# Side-chain replacements in a minibinder against a GyrI-like protein

The binding site on this GyrI-like domain-containing protein from Polaribacter mixes aromatic rings and methionines with charged and amide side chains. A binder has to cover the nonpolar surface without crowding it, while leaving the polar groups either a partner or access to water. Here a 63-residue helical minibinder meets the site mainly through its fourth helix. All structures and binding outcomes below are computational predictions, not experimental measurements.

Target sequence: MKTNTVVKQVETLALAAISYKGKMDAIGAVYDRLVQWAAPKGLINEDTKMVTIYHDSPKTTDSSSLRISACIVLNKPISVEGEITQKTLESTKCLVSSLEITPMQFQQAWEASFAWMLKNGYQKSTIAPFEIYYNNAQEHPENKFIVDLCIPIL

Starting binder sequence: NKAKEKIRKILKDESLSFEEKIKKIKEIVKNNPDITLEDAFMLILEHYGDSHAFISLLSWLLL

Co-folded model of the target and the binder:
């Protein structure tokens, strides 16, 4: 698979988030709780952007103790409560791979993005990598994700 | 088909850890030419849901 990768400044993102450490098979429930909070507030529509921040690499970390943040992008100030926190991803220079991919292509896409980074002499920063989702894959004619894979770089 | 039903039984078995389920499912796919890794991937999503991070992480474990 060929990636369409560029280096660009990713603009500041205001996020509502649930941060989670635990078993991989419980991650669906984290997203369910986020959406259940967001839907009554009018945050779920065809323009909604979701973000996953990977604080640990699935390649090197036990699937029972992965740290992720499940996020929704906010276009306006909004009150958060309970397990929902407000986060800001400050603008940062990223290697951005913009893709239209099936569920099974995520691992290959991330590997290609990191390979491109190394090949072109870039170094990953200490900021956690993240995915930005632009669509609901179930509404896509081929069930594909329209997604940016973002690697913050030095 | 029988391979898919074996996978569904594994997914429902609460005595198995998630990691044990993935290992057993990969073995079934390896040994059954009438079922693909894609079939297994979709059955796992059917059981656990198709949330964004789960899909991305599952691709690392299964593939």

Each variant is made from, and compared with, the baseline, meaning the best design up to that point. Replacements always refer to the binder.

## 1. E19H + F54A

Binder E19, in helix 2, hydrogen-bonds to target S63 and lies near the like charge of target D62. Binder F54, in helix 4, rests on target M24 and D25. The double replacement ranks far worse and is set aside. The model cannot place this variant reliably, so its contacts are unknown. Loss of the phenyl ring or the hydrogen bond could be responsible, but the two effects cannot be separated.

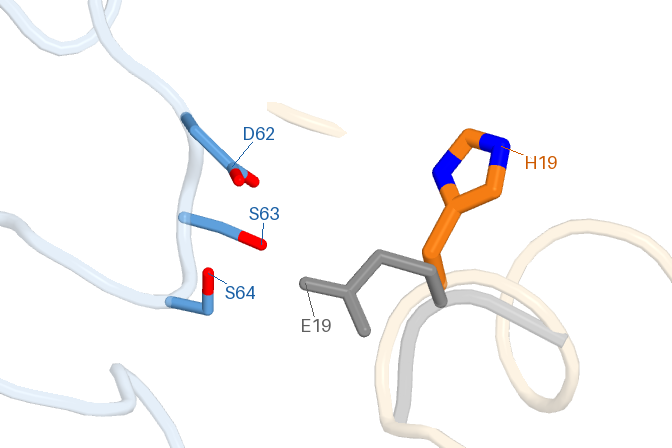
E19H near target D62, S63 and S64, with the variant laid onto the earlier pose, the old side chain gray, the new one orange and target residues blue. Each close-up shows one of several predicted models, with close polar atoms joined by dashes; only those that persist from model to model count as bonds in the text.

## 2. H52P

Binder H52 begins helix 4 and touches target Y31, M50, Y133 and F145. Proline is predicted to improve binding greatly, and the variant becomes the baseline. P52 keeps all three aromatic partners but no longer reaches target M50, while binder F54 loses target D25. Proline is often well tolerated at the start of a helix, and it probably stiffens the backbone while offering a compact nonpolar ring to the aromatic cluster.

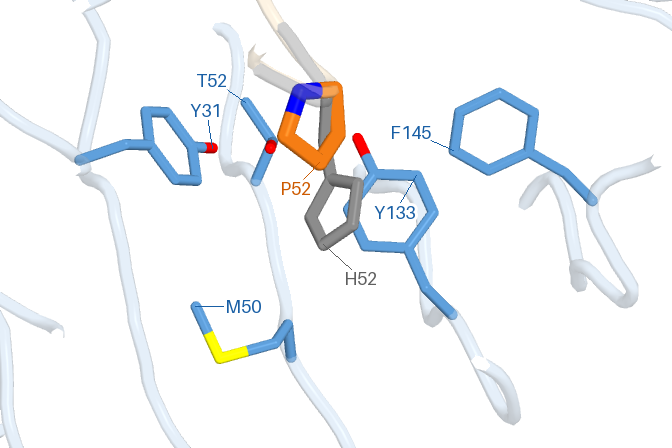
H52P among target Y31, M50, Y133 and F145.

## 3. D50Y + L61V

Binder D50, in the loop before helix 4, hydrogen-bonds to target Q138, and binder L61, late in that helix, touches target M24. The pair ranks higher, and both replacements are carried forward. Y50 now lies against Q138, V61 retains M24, and binder F54 regains target D25. A broad ring may serve better than a hydrogen bond that competes with water, although neither replacement is tested alone.

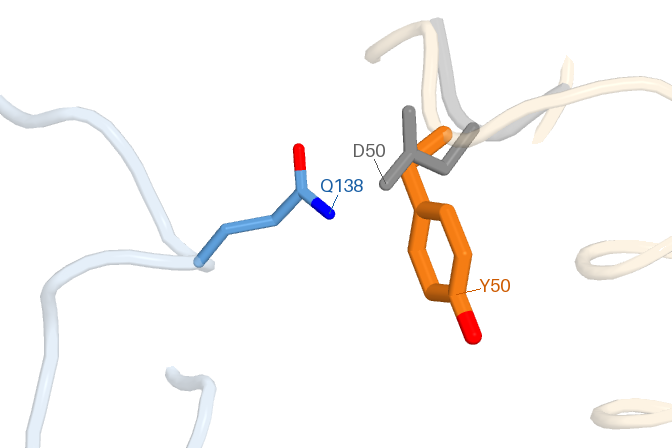
D50Y beside target Q138.

## 4. F18V

From helix 2, binder F18 covers target M24 and D25. With valine there, the design ranks far lower, so phenylalanine stays. V18 touches the same two residues, and the identity of its partners therefore does not explain the drop. The smaller side chain may cover them less fully or support the binder's fold less well.

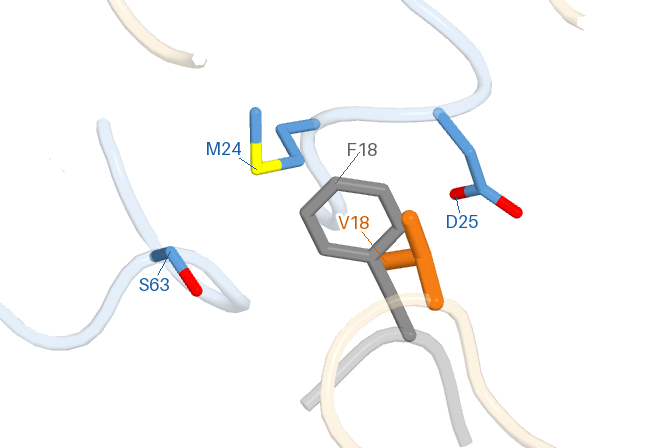
F18V with target M24, D25 and S63.

## 5. S59P

Binder S59, within helix 4, contacts target Q107 and hydrogen-bonds to its backbone. By the model, the proline variant is much less likely to bind, and the baseline stands. No dependable bound arrangement emerges. Proline lacks both the hydroxyl and a backbone NH, and this far into the helix it probably distorts the main binding element.

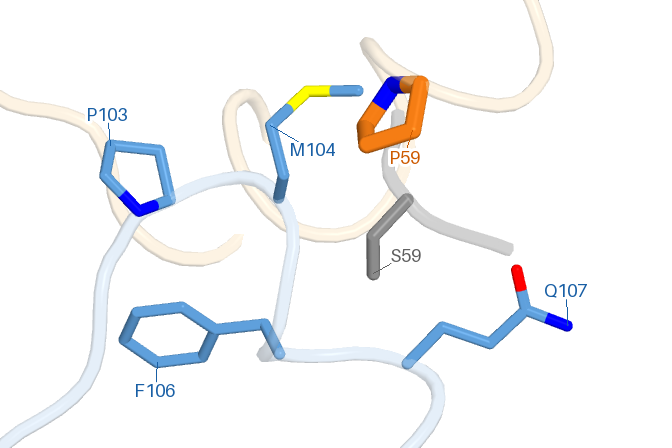
S59P near target P103, M104, F106 and Q107.

## 6. I55L

Binder I55, in helix 4, sits against target P103, F106 and F145. Its isomer leucine is predicted to impair binding severely and is not kept. L55 holds P103 and F145 but loses F106, while binder L45 gains target P103. Moving the branch point outward may create an awkward fit, though the contacts alone do not establish a cause.

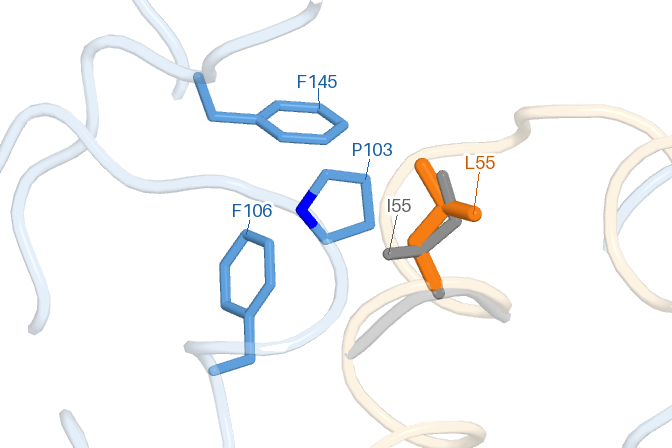
I55L against target P103, F106 and F145.

## 7. I55Q

The same binder isoleucine, touching target P103, F106 and F145, is replaced by glutamine. This variant ranks better and becomes the baseline. Q55 contacts P103 and F145, binder S59 gains target M104, and binder F54 loses target D25. Glutamine gives up F106 just as leucine does, so that loss cannot explain their opposite outcomes. A flexible chain with a polar tip may simply be accommodated more easily.

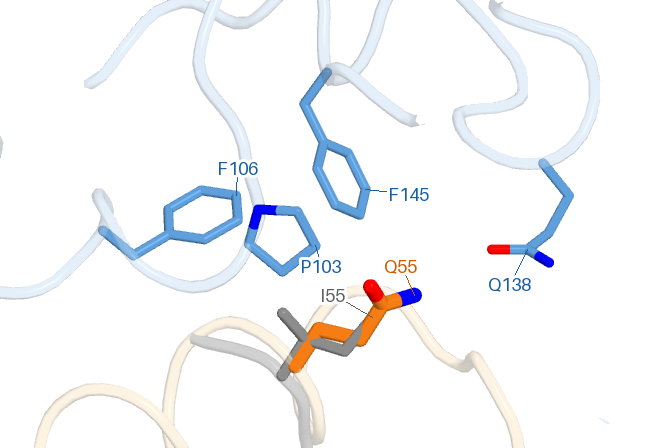
I55Q with target P103, F106, Q138 and F145.

## 8. P52F + W60L

Binder P52 meets target Y31, Y133 and F145. Near the other end of helix 4, binder W60 spans target P58, K59, Q107, W110 and E111. Together the replacements rank far worse and are dropped. F52 adds target M50, L60 retains only P58 and K59, and binder S51 leaves target Y31. Both the reduced reach at position 60 and the loss of proline's rigidity are plausible costs.

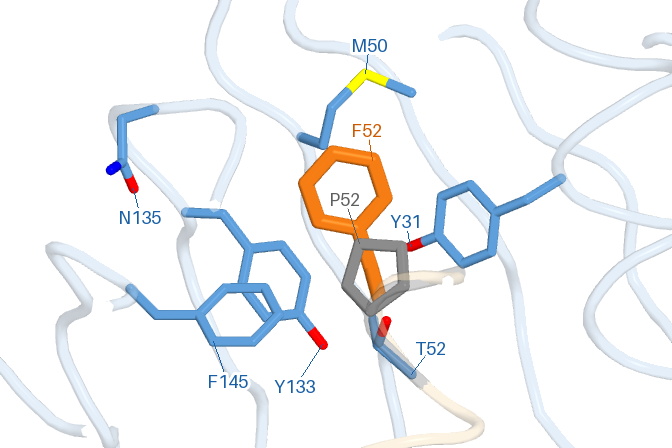
P52F among target Y31, M50, Y133 and F145.

## 9. S56I

In the baseline, binder S56, midway along helix 4, hydrogen-bonds to target Y54 and E131 and touches target F106. Isoleucine ranks far lower, and serine is retained. I56 contacts target Y31 and Y133 instead, while binder A53 loses target T52 and binder S59 loses target M104. The bulkier, nonpolar group probably displaces the helix and deprives two polar target groups of their partner.

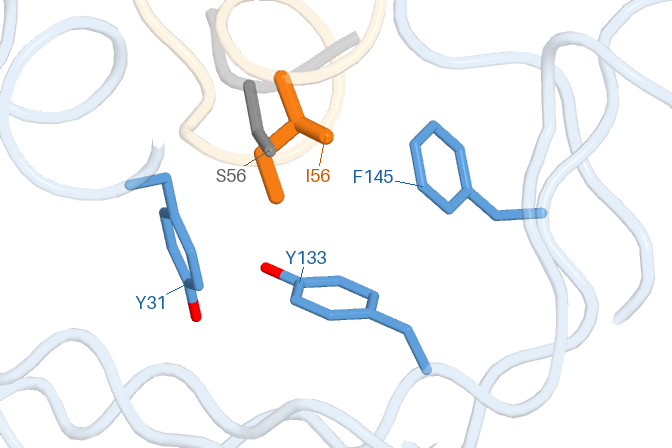
S56I near target Y31, Y133 and F145, with the old binder laid onto the new pose.

## 10. S56W + L63M

Binder S56, with its hydrogen bonds to target Y54 and E131, is replaced along with the binder's terminal L63, which touches target M104. A large impairment of binding is predicted, so neither replacement is adopted. W56 reaches target Y54, P58, F106 and W110 but makes neither hydrogen bond, and M63 keeps M104. Binder L57 and W60 lose target Y54 and W110, respectively. The new indole appears to compete with its own neighbors, consistent with S56I in suggesting a need for a small polar residue.

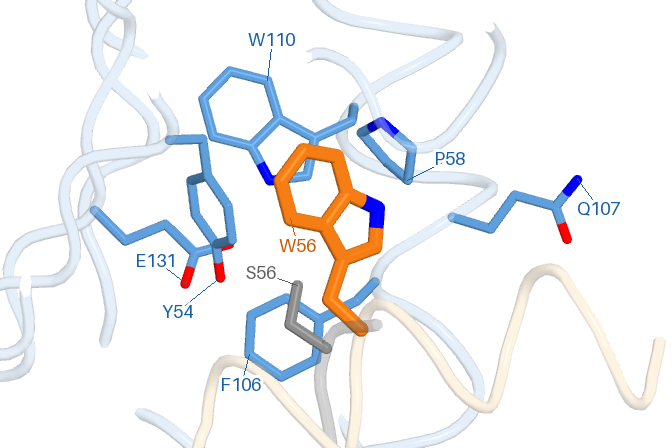
S56W among target Y54, P58, F106, W110 and E131.

## 11. A53M + L63P

Binder A53, early in helix 4, faces target Y31 and T52, and binder L63 lies on target M104. The variant is much less likely to bind, by the model, and is discarded. Its position on the target is too uncertain to assign contacts. Methionine may overfill a space suited to a methyl group, but a contribution from the terminal proline cannot be excluded.

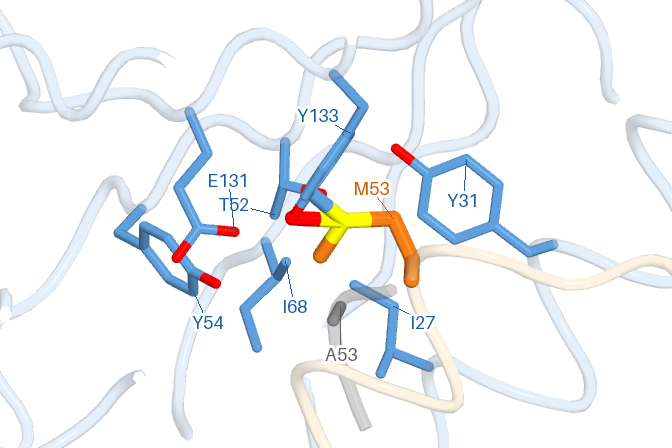
A53M with target Y31, T52, Y54, I68 and nearby residues.

## 12. L58A

Binder L58, in helix 4, is one of several side chains around target M24. Shortening it to alanine ranks worse, and leucine remains. A58 only grazes the methionine, although binder L45 gains target P103. Thinner nonpolar cover over M24 is the likely cost.

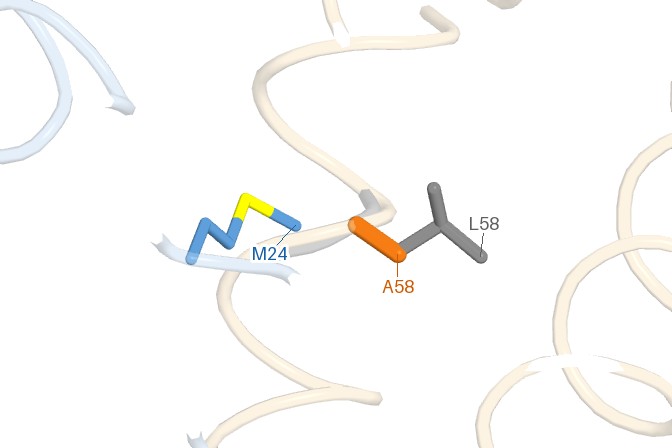
L58A beside target M24.

## 13. L37P + F54L

Binder L37, in helix 3, makes marginal contact with target M104, while binder F54 rests on target M24. The combination is predicted to impair binding and is not carried forward. P37 and L54 preserve those contacts, but binder L58 loses target M24. Proline may disturb helix 3, or the missing ring may loosen the cluster around the methionine.

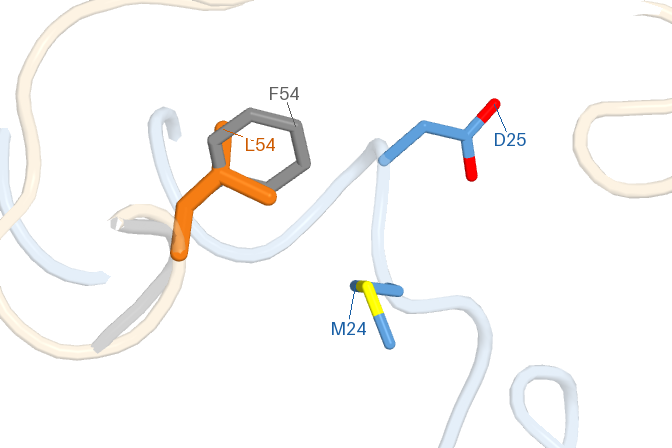
F54L next to target M24 and D25.

## 14. W60F

Binder W60, which reaches target P58, K59, Q107, W110 and E111, becomes phenylalanine. The ranking is essentially unchanged, and the baseline keeps tryptophan. F60 holds every partner except E111. A single aromatic ring thus seems sufficient, and it retains the contacts with target Q107 and W110 that leucine lacks in variant 8.

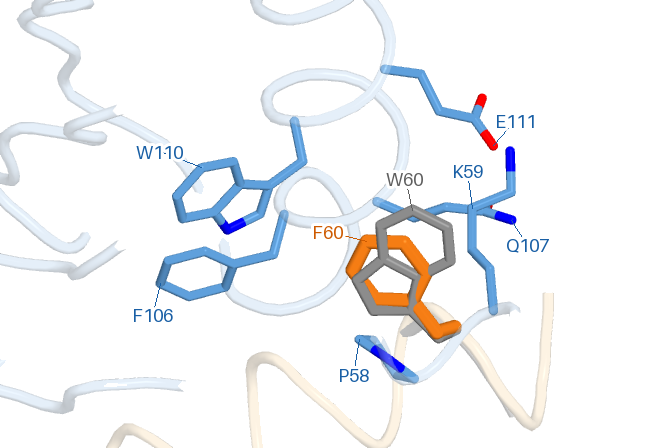
W60F among target P58, K59, Q107, W110 and E111.

## 15. Q55A

Binder Q55 lies against target P103 and F145. Alanine ranks lower, leaving glutamine in place. A55 touches both residues and also target F106, but binder S51 and P52 lose target Y31, and binder S59 loses target M104. The short side chain may let the helix settle differently at the expense of contacts elsewhere. Again, reaching F106 from this position does not track the outcome.

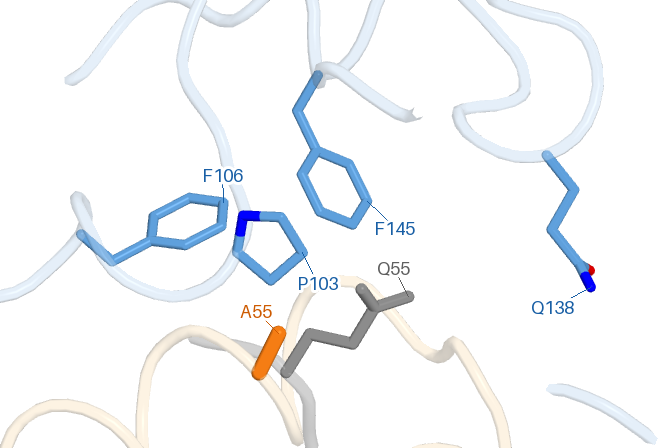
Q55A with target P103, F106, Q138 and F145.

## 16. E19K + F41W

Binder E19 hydrogen-bonds to target S63 close to the negative charge of target D62. Binder F41, in helix 3, covers target P103 and M104. By the model, this variant is less likely to bind, and the baseline is unchanged. K19 trades the hydrogen bond for a salt bridge with D62, W41 keeps both partners, and binder S59 loses target M104. The larger ring may cost more than the charge pair gains, or lysine may itself be unhelpful.

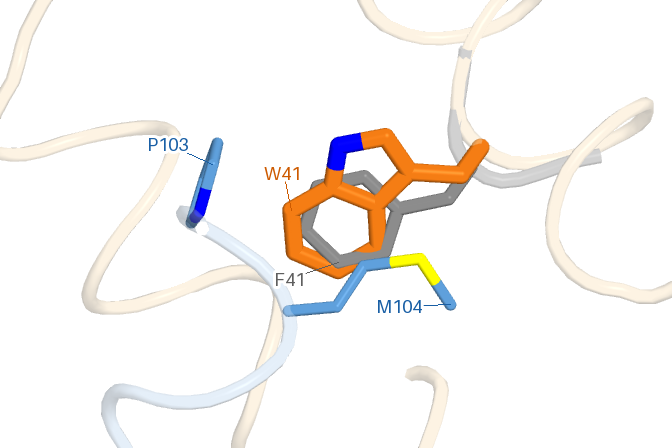
F41W over target P103 and M104.

## 17. S59F

Binder S59 touches target M104 and hydrogen-bonds to the backbone of target Q107. Phenylalanine ranks worse and is not adopted. F59 contacts both residues without the hydrogen bond, binder L63 shifts from target M104 to Q107, and binder A53 loses target T52. Added bulk apparently does not compensate for the hydroxyl, which the proline variant also lacks.

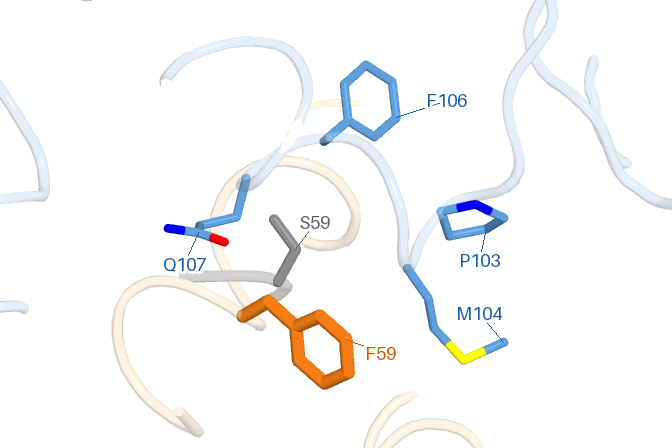
S59F near target P103, M104, F106 and Q107.

## The final design and what the target favors

The best design carries D50Y + H52P + I55Q + L61V. It ranks far better than the start, and its interface is predicted with confidence.

Final binder sequence: NKAKEKIRKILKDESLSFEEKIKKIKEIVKNNPDITLEDAFMLILEHYGYSPAFQSLLSWVLL

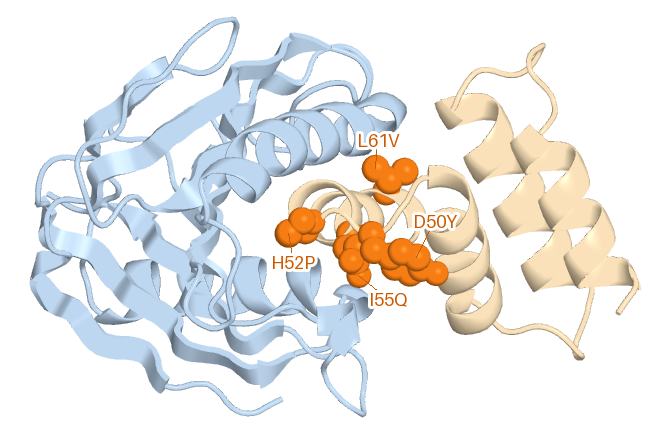
The final complex, with the target pale blue, the binder pale orange and side chains that differ from the start as orange spheres.

The predictions favor an intact helix 4 that begins with proline at binder position 52, against target Y31, Y133 and F145. Along it, they favor serine at binder positions 56 and 59, the first hydrogen-bonding to target Y54 and E131 and the second to the backbone of target Q107. Binder position 55 does best with glutamine among the residues tried, and position 60 accepts either tryptophan or phenylalanine.

Around target M24, the model prefers substantial nonpolar side chains, most clearly binder F18 and L58. Support for binder F41, Y50, F54, V61 and the small A53 is less direct, because it comes only from paired replacements.

The predictions argue against bulk at binder positions 56 and 59, leucine or alanine at 55, proline inside the binding helix, and trimming positions 18 or 58. Overall, they favor small polar residues where the helix meets the target's hydrogen-bonding groups, flanked by larger nonpolar ones that cover its methionines and rings.